Biochemist: The target is an ImmA/IrrE family metallo-endopeptidase from Nocardioides, and the binder is a nanobody, numbered sequentially along its chain.

Target sequence: MVDPIHVFRDPRRHRHHPWRVFGTYRDWRLVWTDDLPDGQWGLTSFDERRVYLANGLDEAERRCTIAHETQHIVRGPCAPDRRMREELIIDRKVGRLLAPSIRWIGHALAWHQADHEKAAWELWVDDDTLAVRLSSLTPRERAYLDEQLATITI

Starting nanobody: EVQLVESGGGLVQPGGSLRLSCAASGFDLILYVMSWVRQAPGKGLEWVATIVFIRGRTYYVDSVKGRFTISRDNAKKSLYLQMNSLRAEDTAVYYCARGNYNVSDDSDSGLFDHRGQGTLVTVSS

Co-folded model of the target and the binder:
Amino acid sequence: MVDPIHVFRDPRRHRHHPWRVFGTYRDWRLVWTDDLPDGQWGLTSFDERRVYLANGLDEAERRCTIAHETQHIVRGPCAPDRRMREELIIDRKVGRLLAPSIRWIGHALAWHQADHEKAAWELWVDDDTLAVRLSSLTPRERAYLDEQLATITI
Amino acid sequence: EVQLVESGGGLVQPGGSLRLSCAASGFDLILYVMSWVRQAPGKGLEWVATIVFIRGRTYYVDSVKGRFTISRDNAKKSLYLQMNSLRAEDTAVYYCARGNYNVSDDSDSGLFDHRGQGTLVTVSS
């Protein structure tokens, strides 16, 4: 009954490859730093054409962060008064790019008894990315997940 | 059913402090973007502060930075806004709101999918 959980972290099983996508922006540079403000994990600077990533992130955190900052490049600069909206849109988009399969999400949550942190790790996303994904389910996805998890407390 | 209930509003003098509370039910608070928004008499909704997800990062509108602090207590399913150094222009009905991840680039009214009924803060001599 139980499939190998490590399958969800195999790059060959994913359609979206965040590092490859970032790599297509050849006029942008990646800078690793300890000096991001307010505990931020990433920052996109249009003026410098640089993406900054915090040192010390784990693999899933780096994967989610580069996907997020790359979406800022894709979408272009935004006005300061639209920043919160922009972050919500990008967060939702990243969640669907990196954790697209509701079947995988259901499996990871069921296997880990709804332990959010363990399920996120298994799905190769950070905690916040899984949270966004679960808060933006379609009605069909919600119904599937509710049925899949009927025997555990979520 | 998602419910958000604000409390803690009242009348306070300029320079004073208030602490607003929001009791959340029907969802897991730490899995959502939670915000305070306010509506001054005769005006539209203005975003005030946001706390995001499990990491708990915070964001503020410039006019309240350094004076207001958003926080939450996940065990009590509660969101808070500590308001210090209050000014007359802070007078408004304050609402606790949950982020809407179905927003589009063109929808300002879609930032939040639920909000409470609000709590009135009046800053007056």

What does the site look like?

Structural biologist: It is mostly helical. One stretch of the target presents hydrophobic M84, L88 and I89 among charged R85, E87, D91 and R92, with R75 and R82 nearby. Another offers acidic D127 and D128, followed by A131, V132 and S135, and a loop contributes G39 and W41. All the structures and binding effects here are computed, and none has been checked by experiment.

Biochemist: Take the starting nanobody as the baseline, to be replaced whenever a design outranks it. What does R55L in its CDR2 do?

Structural biologist: It is predicted to bind much more weakly. The binder's R55 lies against target W41 and D128, hydrogen bonds to the G39 backbone and has a backbone hydrogen bond with D128. The leucine design cannot be placed reliably, but leucine plausibly lacks the reach and positive charge that suit this acidic spot.

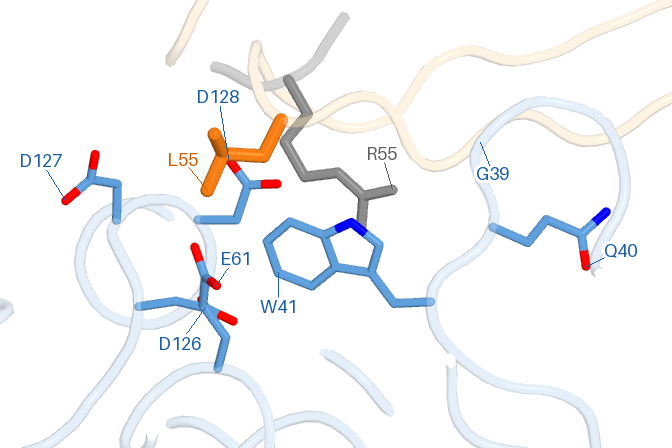
R55L beside target G39, W41 and D128, with the old side chain gray, the new one orange and target residues blue. The close-ups each come from a single predicted structure, whose polar contacts are dashed; the description keeps to bonds found in a majority of the models.

Biochemist: What about R57W, in the same loop?

Structural biologist: That design ranks far lower. The binder's R57 only grazes target G39, and the tryptophan version has no dependable pose, so the contacts leave the size of the drop unexplained.

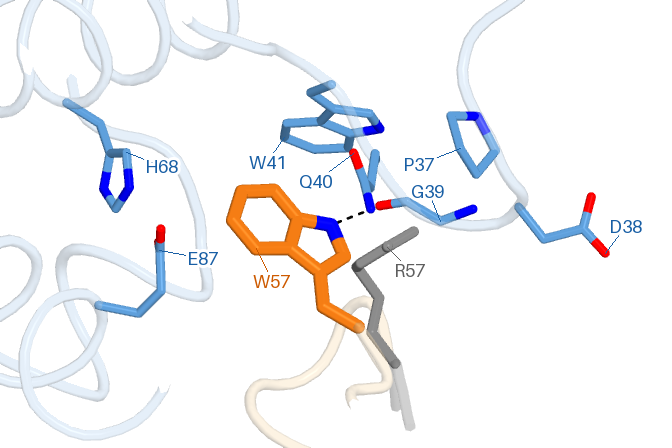
R57W with target G39, W41, H68 and E87.

Biochemist: And a smaller residue there, R57T?

Structural biologist: It is predicted to bind worse, though by less than with tryptophan. Again the placement is uncertain. Since both a small and a large neutral residue fall short, I infer that arginine's charge is useful, and that bulk may add a penalty.

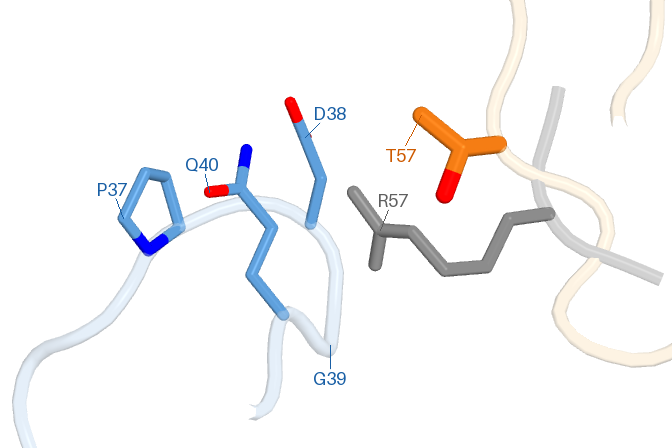
R57T next to the target loop from P37 to Q40.

Biochemist: How does D105Y in CDR3 fare?

Structural biologist: It ranks about level with the baseline, which stays. The binder's D105 forms a salt bridge with target R75 but sits near the like-charged E86. Tyrosine instead rests on R85 and I89, with a backbone hydrogen bond to R85. Elsewhere, binder Y101 gains a hydrogen bond to target D91, while binder R55 and S104 each lose one. The gains and losses seem to cancel.

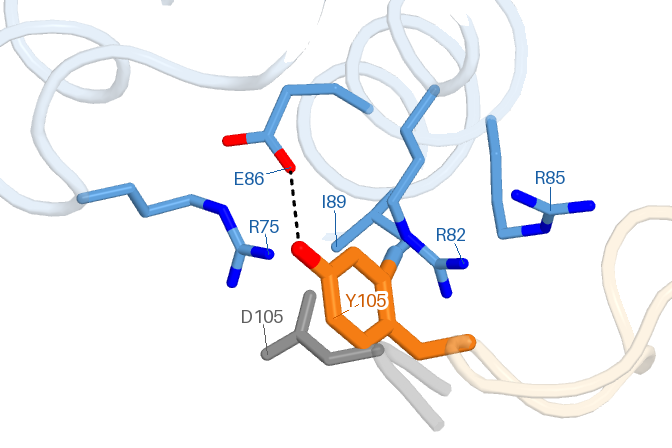
D105Y among target R75, R85, E86 and I89.

Biochemist: What happens with R55S, R57A and S104A together?

Structural biologist: They are predicted to diminish binding sharply. Both CDR2 arginines go, along with the serine at 104, which has a backbone hydrogen bond with target R85. No trustworthy pose emerges. The result fits the single arginine mutations, but the cost cannot be divided among the three.

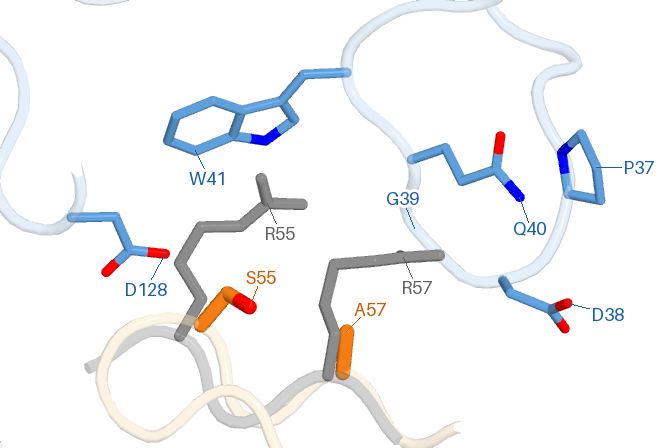
R55S and R57A laid onto the baseline pose, near target G39, W41 and D128.

Biochemist: What does I54N do?

Structural biologist: Predicted binding is essentially unchanged, and the mutation is not kept. The binder's I54 leans on target H116 and D127 and has a backbone hydrogen bond with D128, whereas asparagine just brushes D127 and D128. The isoleucine's packing apparently contributes little.

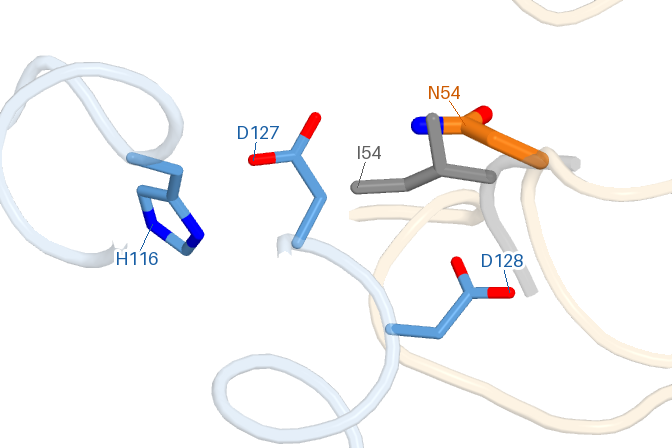
I54N with target H116, D127 and D128.

Biochemist: And R55T?

Structural biologist: It ranks far below the baseline. The model cannot settle on a placement, and threonine is probably too short to span target G39, W41 and D128 as arginine does. Hydrophobic and polar replacements both fare badly, which points to a need for arginine's length and charge.

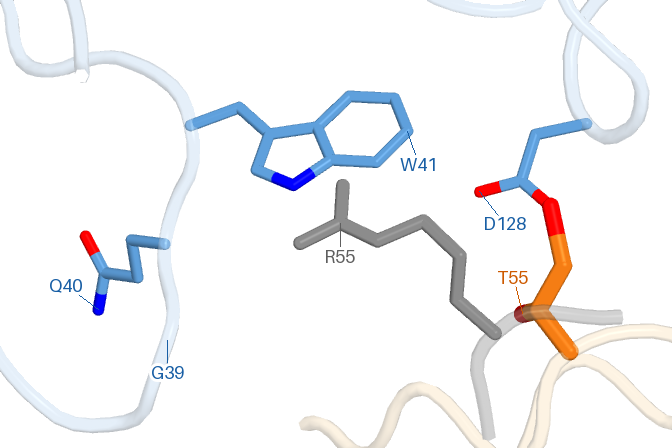
R55T beside target G39, Q40, W41 and D128.

Biochemist: How about combining F53D, N102Q and D105A?

Structural biologist: That design is predicted to bind far worse. In the baseline, binder F53 contacts target D91, D128 and V132, N102 skims R92, and D105 pairs with R75. The new contacts are unknown, as the pose is unreliable. An aspartate between two target carboxylates could be repelled, and alanine cannot form the salt bridge, but no mutation is isolated here.

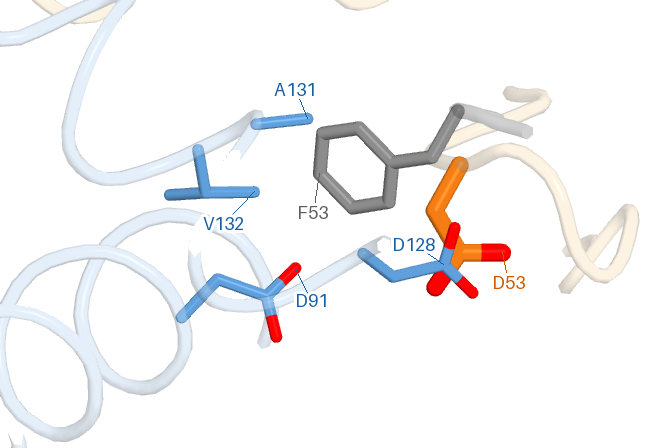
F53D among target D91, D128, A131 and V132.

Biochemist: What about D108Q in CDR3?

Structural biologist: It ranks higher and becomes the baseline. Neither aspartate nor glutamine holds a lasting contact with the target, so direct interactions do not explain it. Removing a charge might alter the loop's preferred shape, though that is conjecture.

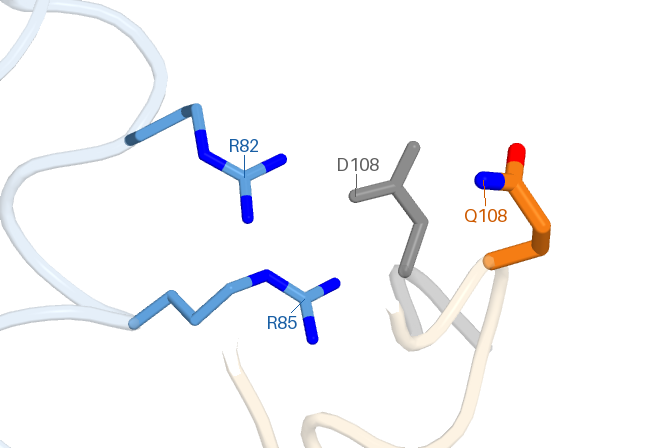
D108Q with target R82 and R85.

Biochemist: With that in place, what does Y32R in CDR1 do?

Structural biologist: It is predicted to bind more weakly. Either residue sits against target S135, but binder R55 loses its hydrogen bond to the G39 backbone, and binder Y101 loses touch with S136. The cost may therefore be indirect.

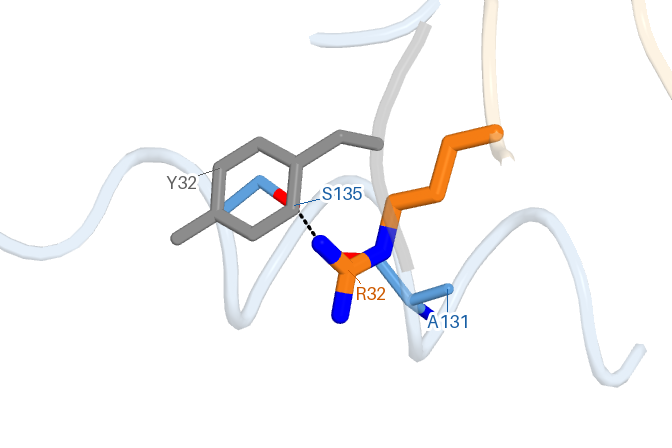
Y32R near target A131 and S135.

Biochemist: And F53G?

Structural biologist: This mutation is predicted to boost binding, and it joins D108Q in the baseline. The binder's F53 by now lies against target D128, A131 and V132, while glycine hardly reaches D128. In exchange, binder R55 gains a salt bridge with D128, I54 meets A131, and L31 makes a backbone hydrogen bond with S135. Removing the ring seems to let its neighbors settle against the helix.

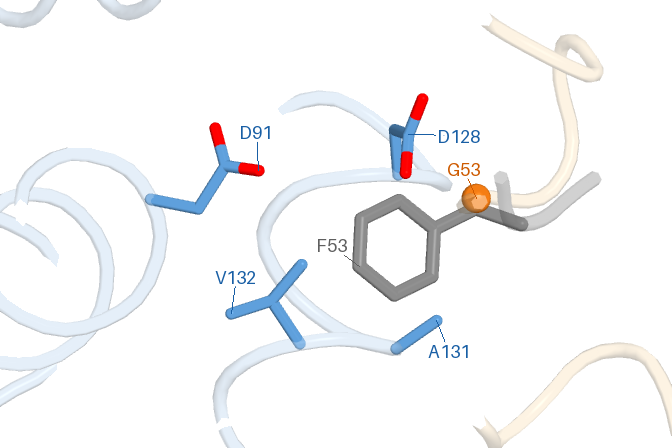
F53G with target D91, D128, A131 and V132.

Biochemist: What does V52Y do next door?

Structural biologist: The design ranks much lower. The binder's V52 lightly touches target L88, and tyrosine reaches D91, packing against it and hydrogen bonding to it. But binder R57 loses the salt bridge it has with D91 in this baseline, and binder Y59 comes off E87. The ring appears to displace interactions worth more than its own.

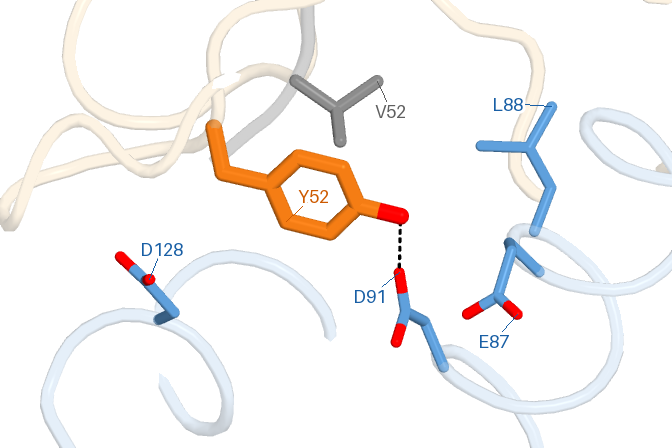
V52Y among target E87, L88, D91 and D128.

Biochemist: How does Y101L in CDR3 fare?

Structural biologist: It is predicted to bind much worse. The binder's Y101 spans both helical stretches, touching target L88, D91, V132 and S135. Leucine has only a backbone hydrogen bond with R92, the nanobody shifts, and the contacts gained with F53G disappear. The broad aromatic ring probably holds the whole binder in register.

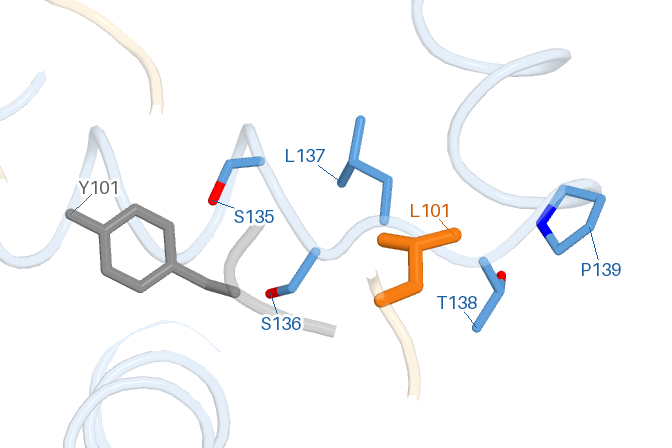
Y101L with the old binder laid onto the new pose, near target S135 through P139.

Biochemist: What about Y59H, V103E and S104W together?

Structural biologist: That combination ranks lower. Histidine keeps binder Y59's contacts with target M84 and E87, but glutamate gives up V103's hold on L88 and I89. Tryptophan at 104 spreads over M84, R85 and L88, the pose moves, and binder D105 loses its salt bridge to R75. A charge may suit that hydrophobic patch poorly, though any of the mutations could contribute.

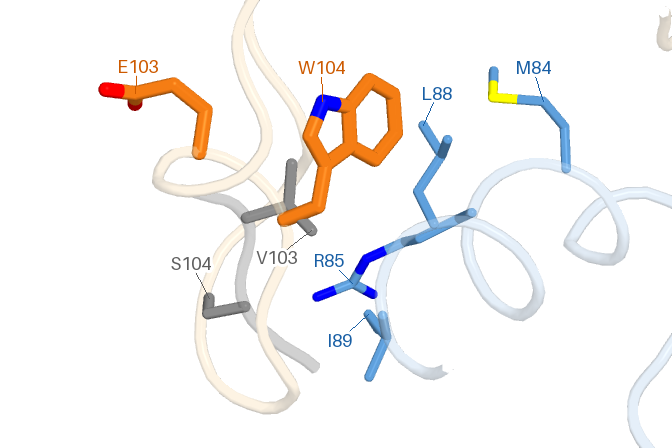
S104W and V103E with the old binder laid onto the new pose, beside target M84, R85, L88 and I89.

Biochemist: And Y59N, V103A and D105M?

Structural biologist: Together they are predicted to diminish binding greatly. The binder's N59 leaves target M84 and scarcely meets E87, and A103 swaps packing on L88 and I89 for a backbone hydrogen bond with R92. M105 lies against I89 and R92, with no salt bridge to R75. The nanobody repositions, and its R55 loses the D128 salt bridge. Thinner hydrophobic cover and lost charge pairs may both matter.

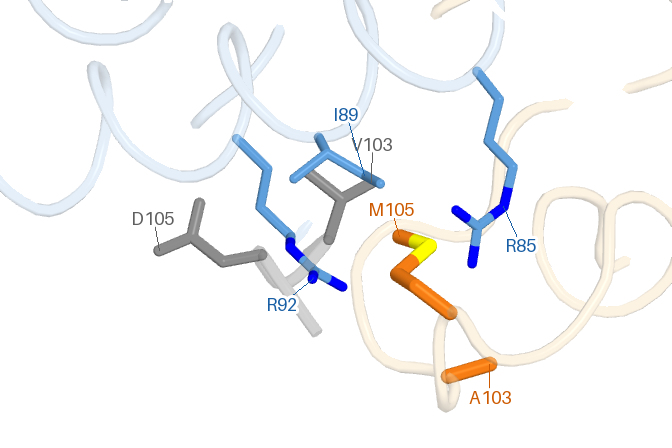
D105M and V103A with the old binder laid onto the new pose, near target R85, I89 and R92.

Biochemist: What do I54V, D105E and S107N do?

Structural biologist: The design is predicted to bind more tightly, so all three enter the baseline. The binder's V54 rests on target D127 and D128, where isoleucine touches D127 and A131. E105 keeps the R75 salt bridge, adds contact with I89 and a backbone hydrogen bond with R82, and is no longer close to E86. N107 hydrogen bonds to R82, which serine only grazes. Longer polar side chains may fit this basic edge better, but no single mutation can take the credit.

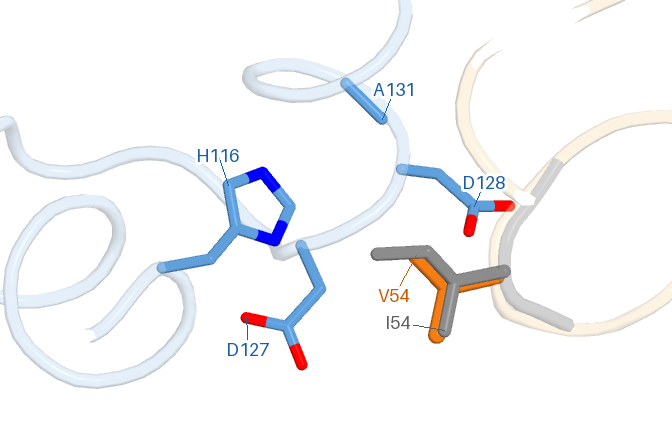
I54V with target H116, D127, D128 and A131.

Biochemist: And G53N?

Structural biologist: It ranks far lower. The binder's glycine just skims target D128, and asparagine adds only a faint touch on A131. Meanwhile, binder R55 loses its D128 salt bridge and L31 its backbone hydrogen bond with S135. Both are also missing with phenylalanine, suggesting that they depend on the room or flexibility that glycine provides.

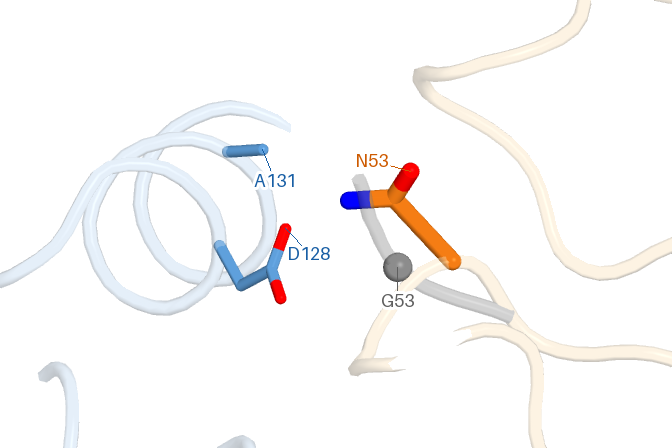
G53N beside target D128 and A131.

Biochemist: Which design ranks highest overall?

Structural biologist: The one carrying F53G, I54V, D105E, S107N and D108Q. It is predicted to bind far better than the start, and its interface is modeled with confidence.

Its sequence: EVQLVESGGGLVQPGGSLRLSCAASGFDLILYVMSWVRQAPGKGLEWVATIVGVRGRTYYVDSVKGRFTISRDNAKKSLYLQMNSLRAEDTAVYYCARGNYNVSEDNQSGLFDHRGQGTLVTVSS

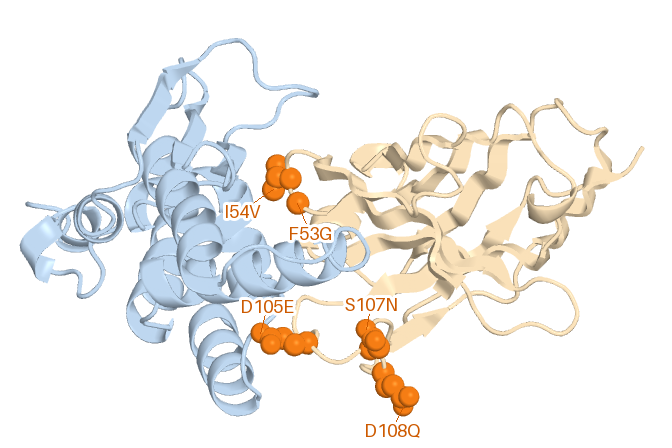
The whole final complex, with the target pale blue, the binder pale orange and the side chains that differ from the start as orange spheres.

Biochemist: So what does this target want from a binder?

Structural biologist: The predictions favor arginines at binder positions 55 and 57, facing target D128 and D91, and a tyrosine at 101 bridging the helical stretches. They favor hydrophobic cover over target M84, L88 and I89, supplied by binder V33, W47, T50, V52, Y59 and V103, although most of those are not varied alone. Glycine does best at 53, while 54 is more forgiving. Toward target R75 and R82, the preferred design has E105 and N107, with neutral glutamine at 108.

They argue against replacing either CDR2 arginine, trading Y101 for leucine, crowding 52 with a ring, restoring a side chain at 53 or putting arginine at 32. Designs that alter Y59 and V103 alongside another residue also rank lower. In these models, a new contact is worth little if it costs the binder its existing charge pairs.